Designing a minibinder against an mRNA interferase

This site on an mRNA interferase from a Chloroflexota bacterium poses a problem of mixed chemistry. Leucine, valine and isoleucine side chains share the surface with acidic residues and polar loop backbone, so a binder has to cover hydrophobic groups while paying for any water it strips from their polar neighbours.

Target sequence: MPRPSRGEVWLADPPRELQGREQMGSRPVLIVSADEINYGPSGLTVVVPFTTRDRGVALHVPVDPPEGGLSEHSVLLPEQVHAADQARLVKLMGKVSERTLRQIEDRLRIVLSLDAADDDLQ

Starting binder sequence: SDGVELYVQRTKRGYVLIHAVDRSAGSGAIIILDEKRGRAAVLVGYKDKESYERMLEKLERLLEEMKSPRLRRALREAIEKLKEYAASQ

Modelled complex:
């Protein structure tokens, strides 16, 4: 299976340790980590999930089809940024624009409170 | 405890990344150490308290082996942040 690259959108399964809760389904995620991390030995990547439930939150970043291979209007949830095992990545869906990447990077600076972390994730 | 592995990597900008991986849980964390400032950031995966307790155990052992005072300060900050994530229940 090919390794993920920054800016790609992948369909991702939930972690194995999650019990059959209401959020057990596969979800699109955006790869935000630098390829130095993505191709590294850990098998981890850093992702931001999408949701179709757009509540107009200023922190969220909207993305519309066909961008990223999405089929519905969606928003990125930067407050849910997390490390993920690459084994959870099921299917490459597409890639977002550089504009969307810049927008999510700006949001992650707010969420993480560590400017250097944003630079290294590139 | 034998389900968690640590991978240590230095970035182009001089940060130290620690990848803590629990292959059995499919979970992990990426810890970013800023040696220059003695600071850290932690990106956790989905919560699994037992996984994070094992990660913390391995990180405490890594802390014992570190010699740089600034890296030690940064790693200690990261450990405290990870404890907060683990205790979010």
């Amino acid at each position: 299976m090919p390794r993920p690259s920054r800016g790609e959108v992948w369909l991702a399964d939930p972690p194995r340790e999650l019990q059959g809760r209401e959020q057990m389904g596969s979800r699109p995620v955006l790869i935000v980590s630098a390829d130095e991390i993505n191709y590294g030995p850990s098998g981890l990547t850093v992702v931001v999930p999408f949701t179709t439930r757009d509540r107009g939150v200023a922190l969220h970043v909207p993305v519309d089809p066909p961008e990223g291979g999405l089929s519905e209007h969606s928003v990125l949830l930067p407050e849910q940024v997390h490390a993920a095992d690459q084994a959870r990545l099921v299917k490459l869906m597409g890639k977002v624009s550089e504009r969307t990447l810049r927008q999510i990077e700006d949001r992650l600076r707010i969420v993480l409170s560590l400017d250097a972390a944003d630079d290294d994730l590139q | 405890s034998d389900g968690v592995e640590l991978y240590v990597q230095r970035t182009k900008r001089g940060y130290v990344l620690i990848h803590a991986v629990d292959r059995s849980a499919g979970s992990g964390a990426i810890i970013i150490l800023d040696e220059k400032r003695g600071r850290a950031a932690v990106l956790v995966g989905y919560k699994d308290k037992e996984s994070y307790e094992r990660m913390l155990e391995k990180l405490e052992r890594l802390l014992e082996e570190m010699k740089s005072p600034r890296l030690r300060r940064a790693l200690r900050e990261a450990i405290e942040k990870l404890k907060e994530y683990a205790a979010s229940q």

The 89-residue binder meets the target mainly through four strands. Each variant is made from the incumbent, the best design so far, and compared with it; mutations arrive in pairs, so an outcome belongs to the pair. All structures here, and all gains, losses or ties, are computed rather than measured. Target residues are always marked as such, and the rest are the binder's.

1. H19→R/L43→M changes a strand 2 histidine that touches target I37 and hydrogen-bonds to target S42, along with a strand 4 leucine resting on target V46. Computed binding goes down sharply. The variant has no reliable placement from which to read contacts, but a long, charged arginine plausibly fits badly against this largely nonpolar surface.

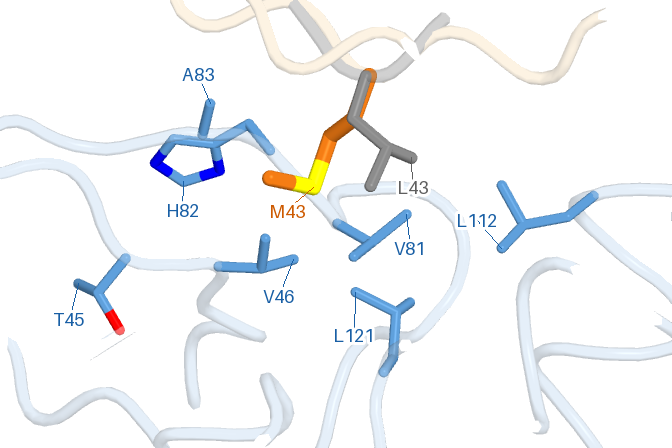
L43→M, placed on the incumbent's pose, near target V46, V81 and H82, with the old side chain gray, the new one orange and target residues blue. Only one of the repeated predictions is pictured each time, with dashes for its possible hydrogen bonds; the description keeps to bonds found in a majority of the models.

2. Q9→P/S24→R replaces the strand 1 glutamine that hydrogen-bonds to the backbone of target E36, and a loop serine with no lasting contact. Predicted binding is much weaker, and the binder's position becomes uncertain. Proline is the likelier cause, since it cannot reproduce glutamine's hydrogen bond and lacks the backbone NH used in strand pairing.

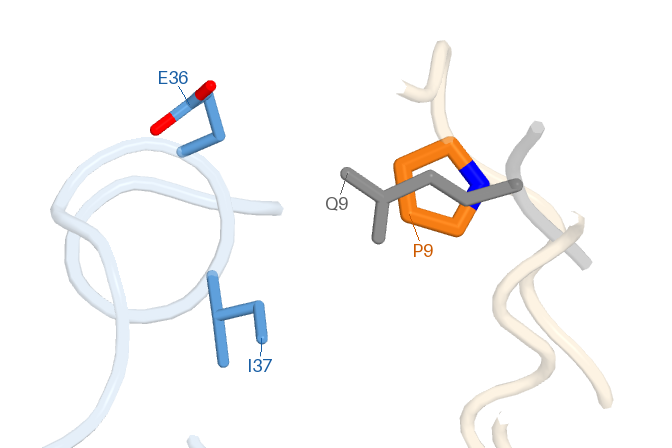
Q9→P beside target E36 and I37.

3. In A29→I/Y46→R, the original alanine only grazes target L44 and A83, while the tyrosine lies against target P15 and R88. The modelled interaction gets weaker. I29 remains marginal, and R46 contacts target P15, R16 and E17. Its positive charge sits close to that of target R16, a repulsion that may explain the loss.

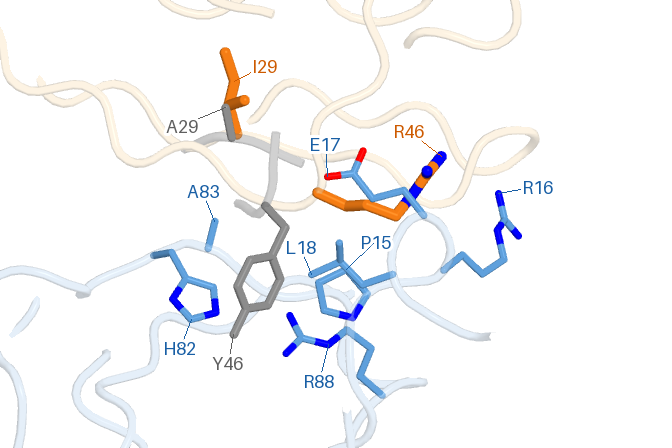
Y46→R and A29→I with target P15, R16, E17, A83 and R88.

4. Y7→E/D48→L alters the strand 1 tyrosine covering target P41 and S42, plus a loop aspartate with no steady target partner. Predicted affinity decreases greatly, leaving no trustworthy model of the complex. Aromatic rings stack well on proline, and glutamate probably cannot supply an equivalent surface.

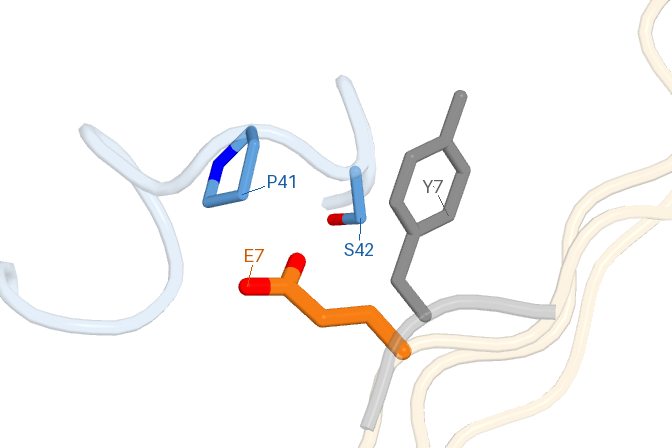
Y7→E next to target P41 and S42.

5. Y15→D/A41→M changes a tyrosine in contact with target A116 and D120, and an alanine against target L114. This is a far poorer predicted binder, with no well-defined pose. Aspartate could be repelled by the target's acidic tail, or methionine could overfill the space beside target L114.

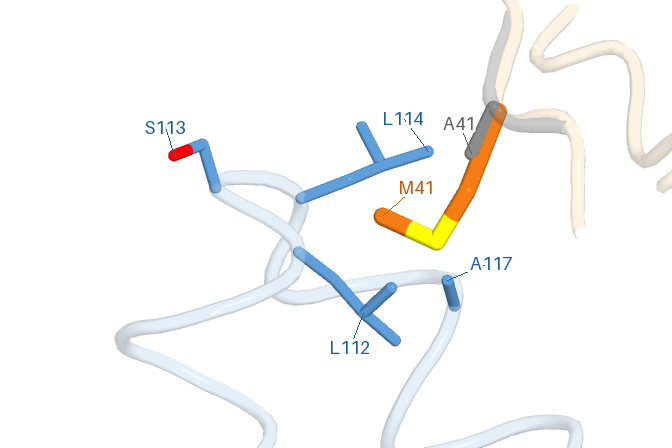
A41→M, placed on the incumbent's pose, near target L112, S113 and L114.

6. Y7→W/A20→N enlarges the ring over target P41 and S42 and replaces an alanine that just reaches target L44. Computed binding goes down. Both new residues keep the old partners, and Q9 even gains packing against target E36, so the contacts do not explain the decline.

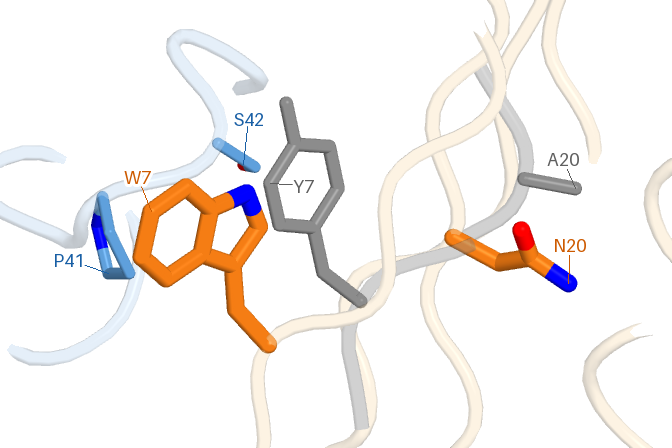
Y7→W and A20→N with target P41 and S42.

7. V21→L/A29→L lengthens a strand 2 valine sitting on target S42 and L44, and the alanine at the edge of target L44 and A83. Predicted binding is weaker. The leucines reach the same residues, while K12 gains contact with target E36. These contacts offer no clear cause, though the extra bulk finds no new partner.

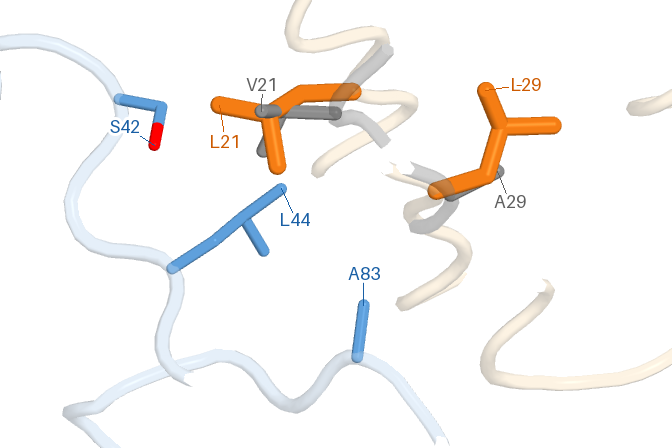
V21→L and A29→L beside target S42, L44 and A83.

8. K12→E/V21→T reverses the charge of a loop lysine that brushes target E36, and makes the position over target S42 and L44 more polar. The modelled interaction gets much weaker, and no dependable pose emerges. Glutamate may repel target E36, while threonine's hydroxyl may be costly to bury against a leucine.

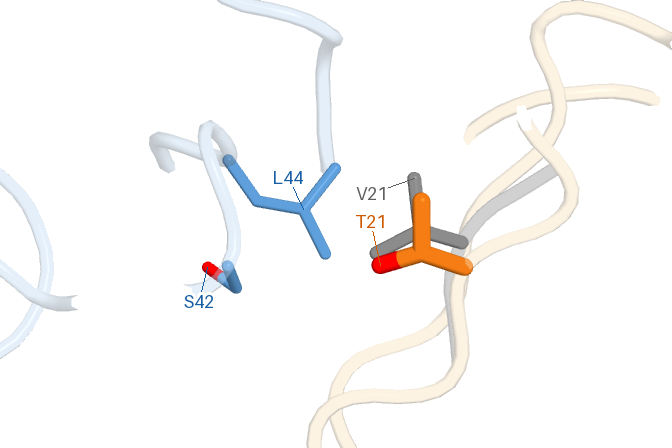
V21→T near target S42 and L44.

9. Q9→Y/R10→H exchanges neighbours on strand 1: the glutamine bonded to the backbone of target E36, and an arginine in faint contact with that residue. Predicted affinity decreases steeply, and the binding geometry is unresolved. A rigid tyrosine probably cannot place a hydrogen-bonding group where glutamine does.

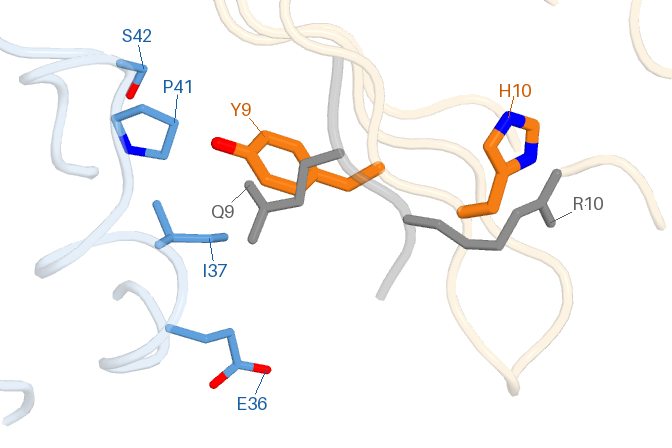
Q9→Y and R10→H with target E36, I37, P41 and S42.

10. Q9→D/I30→L changes the same glutamine and a strand 3 isoleucine lying on target L44 and A83. The variant is a much poorer predicted binder and cannot be placed with confidence. Aspartate is shorter than glutamine, lacks its donor group and brings negative charge toward target E36, any of which could hurt. The leucine's share is unknown.

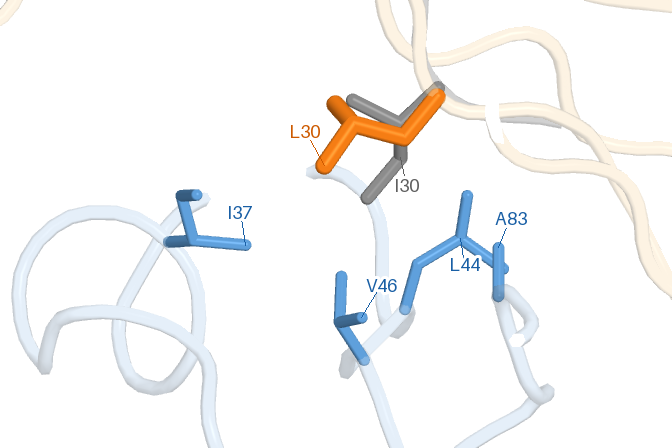
I30→L among target I37, L44, V46 and A83.

11. Y15→E/G45→L replaces the tyrosine against target A116 and D120, and a strand 4 glycine that skims target A83. Computed binding goes down a long way, without a credible pose. Charge repulsion is again possible. Leucine might also obstruct the close approach that lets neighbouring V44 make a backbone-to-backbone hydrogen bond with target A83.

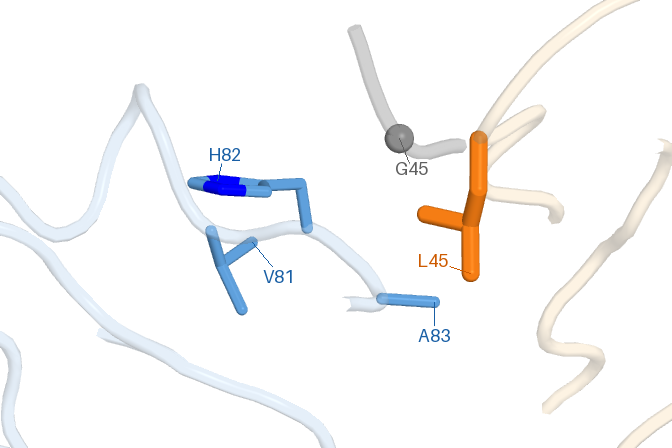
G45→L beside target V81, H82 and A83.

12. A25→D/L43→W alters a loop alanine in slight contact with target R16, and the leucine on target V46. Predicted binding is far weaker, and the model offers no firm arrangement of the chains. Tryptophan may simply be too large to fit between strand 4 and the target's strands.

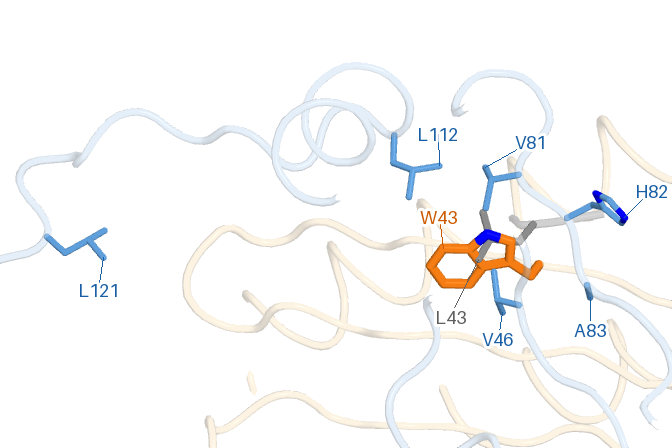
L43→W among target V46, V81, H82 and L112.

13. H19→A/D34→N removes the ring that contacts target I37 and hydrogen-bonds to target S42, and neutralizes a strand 3 aspartate with no steady contact. Predicted affinity increases, and this variant becomes the incumbent. A19 only brushes target S42 and L44, but N34 and Y15 both hydrogen-bond to target D115, and I32 meets target L114. An amide should suit that acidic neighbourhood better than a carboxylate, and the smaller residue at 19 may let the sheet settle closer.

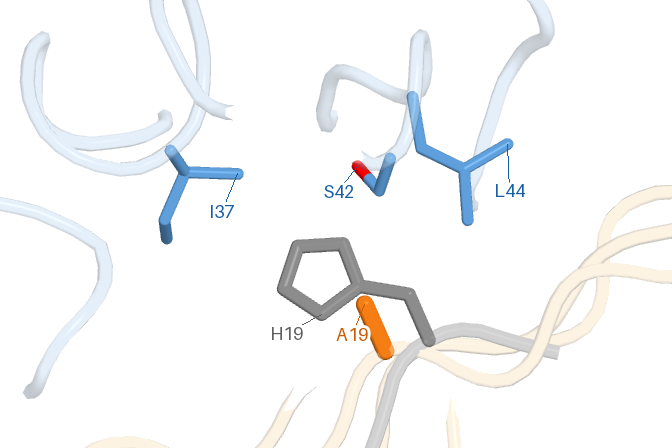
H19→A with target I37, S42 and L44.

14. S24→Y/N34→W puts aromatic rings in place of a serine grazing target R16 and the asparagine bonded to target D115. Against the new incumbent, the modelled interaction gets weaker. Y24 finds no stable partner, W34 leans on target D115 without the hydrogen bond, and R23 loses a bond to the backbone of target S42. The missing polar contacts are a likely reason.

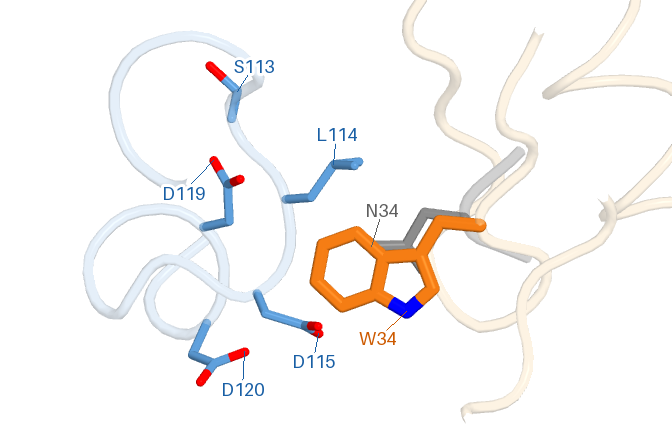
N34→W near target S113, L114 and D115.

15. L17→F/I30→A enlarges the strand 2 leucine on target I37 and trims the isoleucine that now touches target L44, V46 and A83. Computed binding goes up, and both mutations are carried forward. F17 stays on target I37, while A30 hardly reaches target V46 and A83. Elsewhere, the backbone of K12 hydrogen-bonds to target E36, and Y46 picks up target L18. Shifting bulk between adjacent strands may seat the whole sheet better.

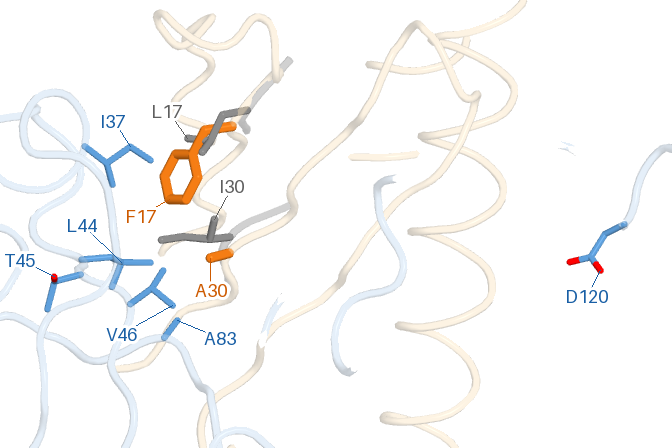
I30→A and L17→F with target I37, L44, V46 and A83.

16. Y7→F/G28→E takes the hydroxyl off the ring over target P41 and S42, and adds a side chain where glycine scarcely touches target L44 and A83. Predicted binding is stronger, making this the incumbent. F7 keeps both partners, E28 lies against target L44 and A83, and R37 gains a hydrogen bond to the backbone of target D115. Glutamate's methylene groups may supply packing while its charge stays in water, and the tyrosine hydroxyl appears dispensable.

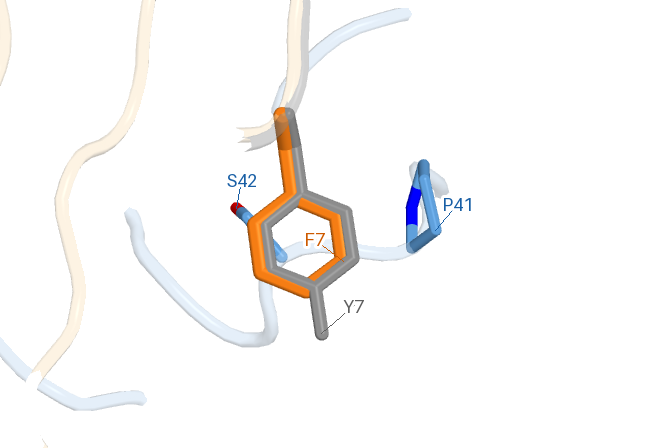
Y7→F over target P41 and S42.

17. V21→I/E28→D adds a carbon to the valine on target L44 and removes one from the glutamate on target L44 and A83. Predicted affinity decreases. I21 touches target S42 as well as L44, whereas D28 keeps target L44 but loses target A83. Aspartate is probably too short, although crowding by isoleucine could contribute.

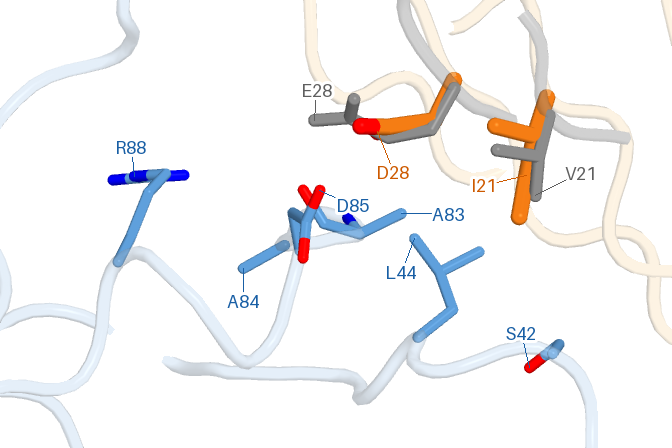
E28→D and V21→I near target S42, L44, A83 and D85.

18. A19→H/R39→I restores histidine where alanine now rests on target L44, and replaces a strand 4 arginine that contacts target L114 and hydrogen-bonds to the backbone of target S113. Computed binding goes down heavily, and the pose is no longer reliable. Isoleucine's side chain cannot make that bond, and histidine, though accommodated in the starting design, may not fit the remodelled interface.

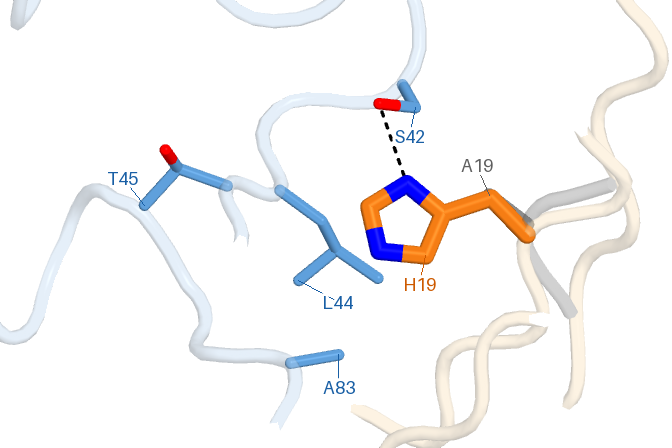
A19→H beside target S42, L44, T45 and A83.

19. A19→N/R23→L changes the same alanine on target L44, together with the loop arginine bonded to the backbone of target S42. The result is a far poorer predicted binder with no settled placement. Burying an amide against leucine and losing the arginine's hydrogen bond are both plausible costs.

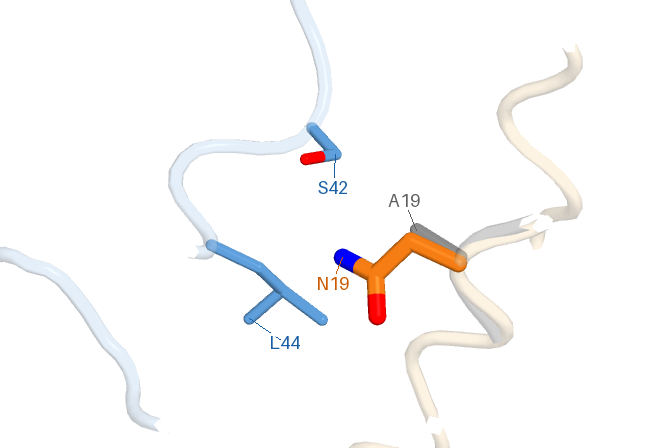
A19→N, placed on the incumbent's pose, near target S42 and L44.

The best design overall is variant 16, which carries Y7→F/L17→F/H19→A/G28→E/I30→A/D34→N. Its predicted binding is much stronger than that of the starting design, and its interface is modelled with confidence.

Final binder sequence: SDGVELFVQRTKRGYVFIAAVDRSAGSEAAIILNEKRGRAAVLVGYKDKESYERMLEKLERLLEEMKSPRLRRALREAIEKLKEYAASQ

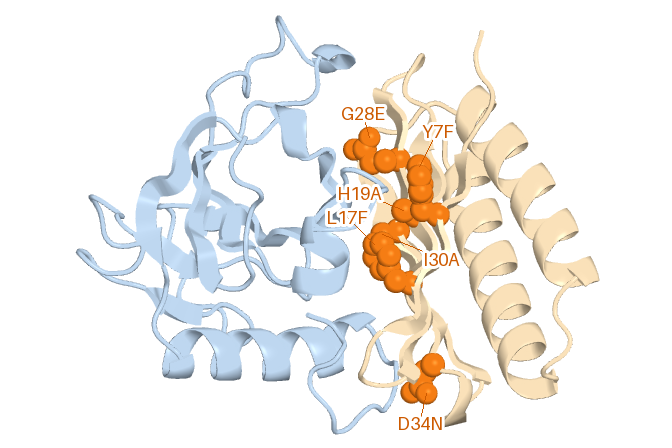
The final complex, with the target pale blue, the binder pale orange and the side chains that differ from the start as orange spheres.

The predictions favor a sheet with a closely fitted hydrophobic face. Aromatic rings suit position 7, over target P41 and S42, and position 17, on target I37. Opposite the target's strands, small or moderate side chains fare best: A19 and V21 on target L44, alanine at 30, and L43 against target V46, V81 and H82. Position 28 appears to need glutamate's reach to cover both target L44 and A83. I32 and A41 meet target L114, while Y46 covers target P15, E17 and L18.

Around that face, the models favor polar residues that hydrogen-bond to the target's backbone. Q9 pairs with target E36, R23 with target S42, R39 with target S113, N34 with target L114, and R37 with target D115. Amides and arginines suit this rim because they offer donors without adding negative charge.

With the caution that no mutation is tested alone, the predictions argue against acidic residues facing target E36 or the target's acidic tail, and against positive charge beside target R16. They also disfavor larger or more polar side chains at 19 and 21, tryptophan at 7 or 43, and hydrophobic replacements for the hydrogen-bonding residues of the rim.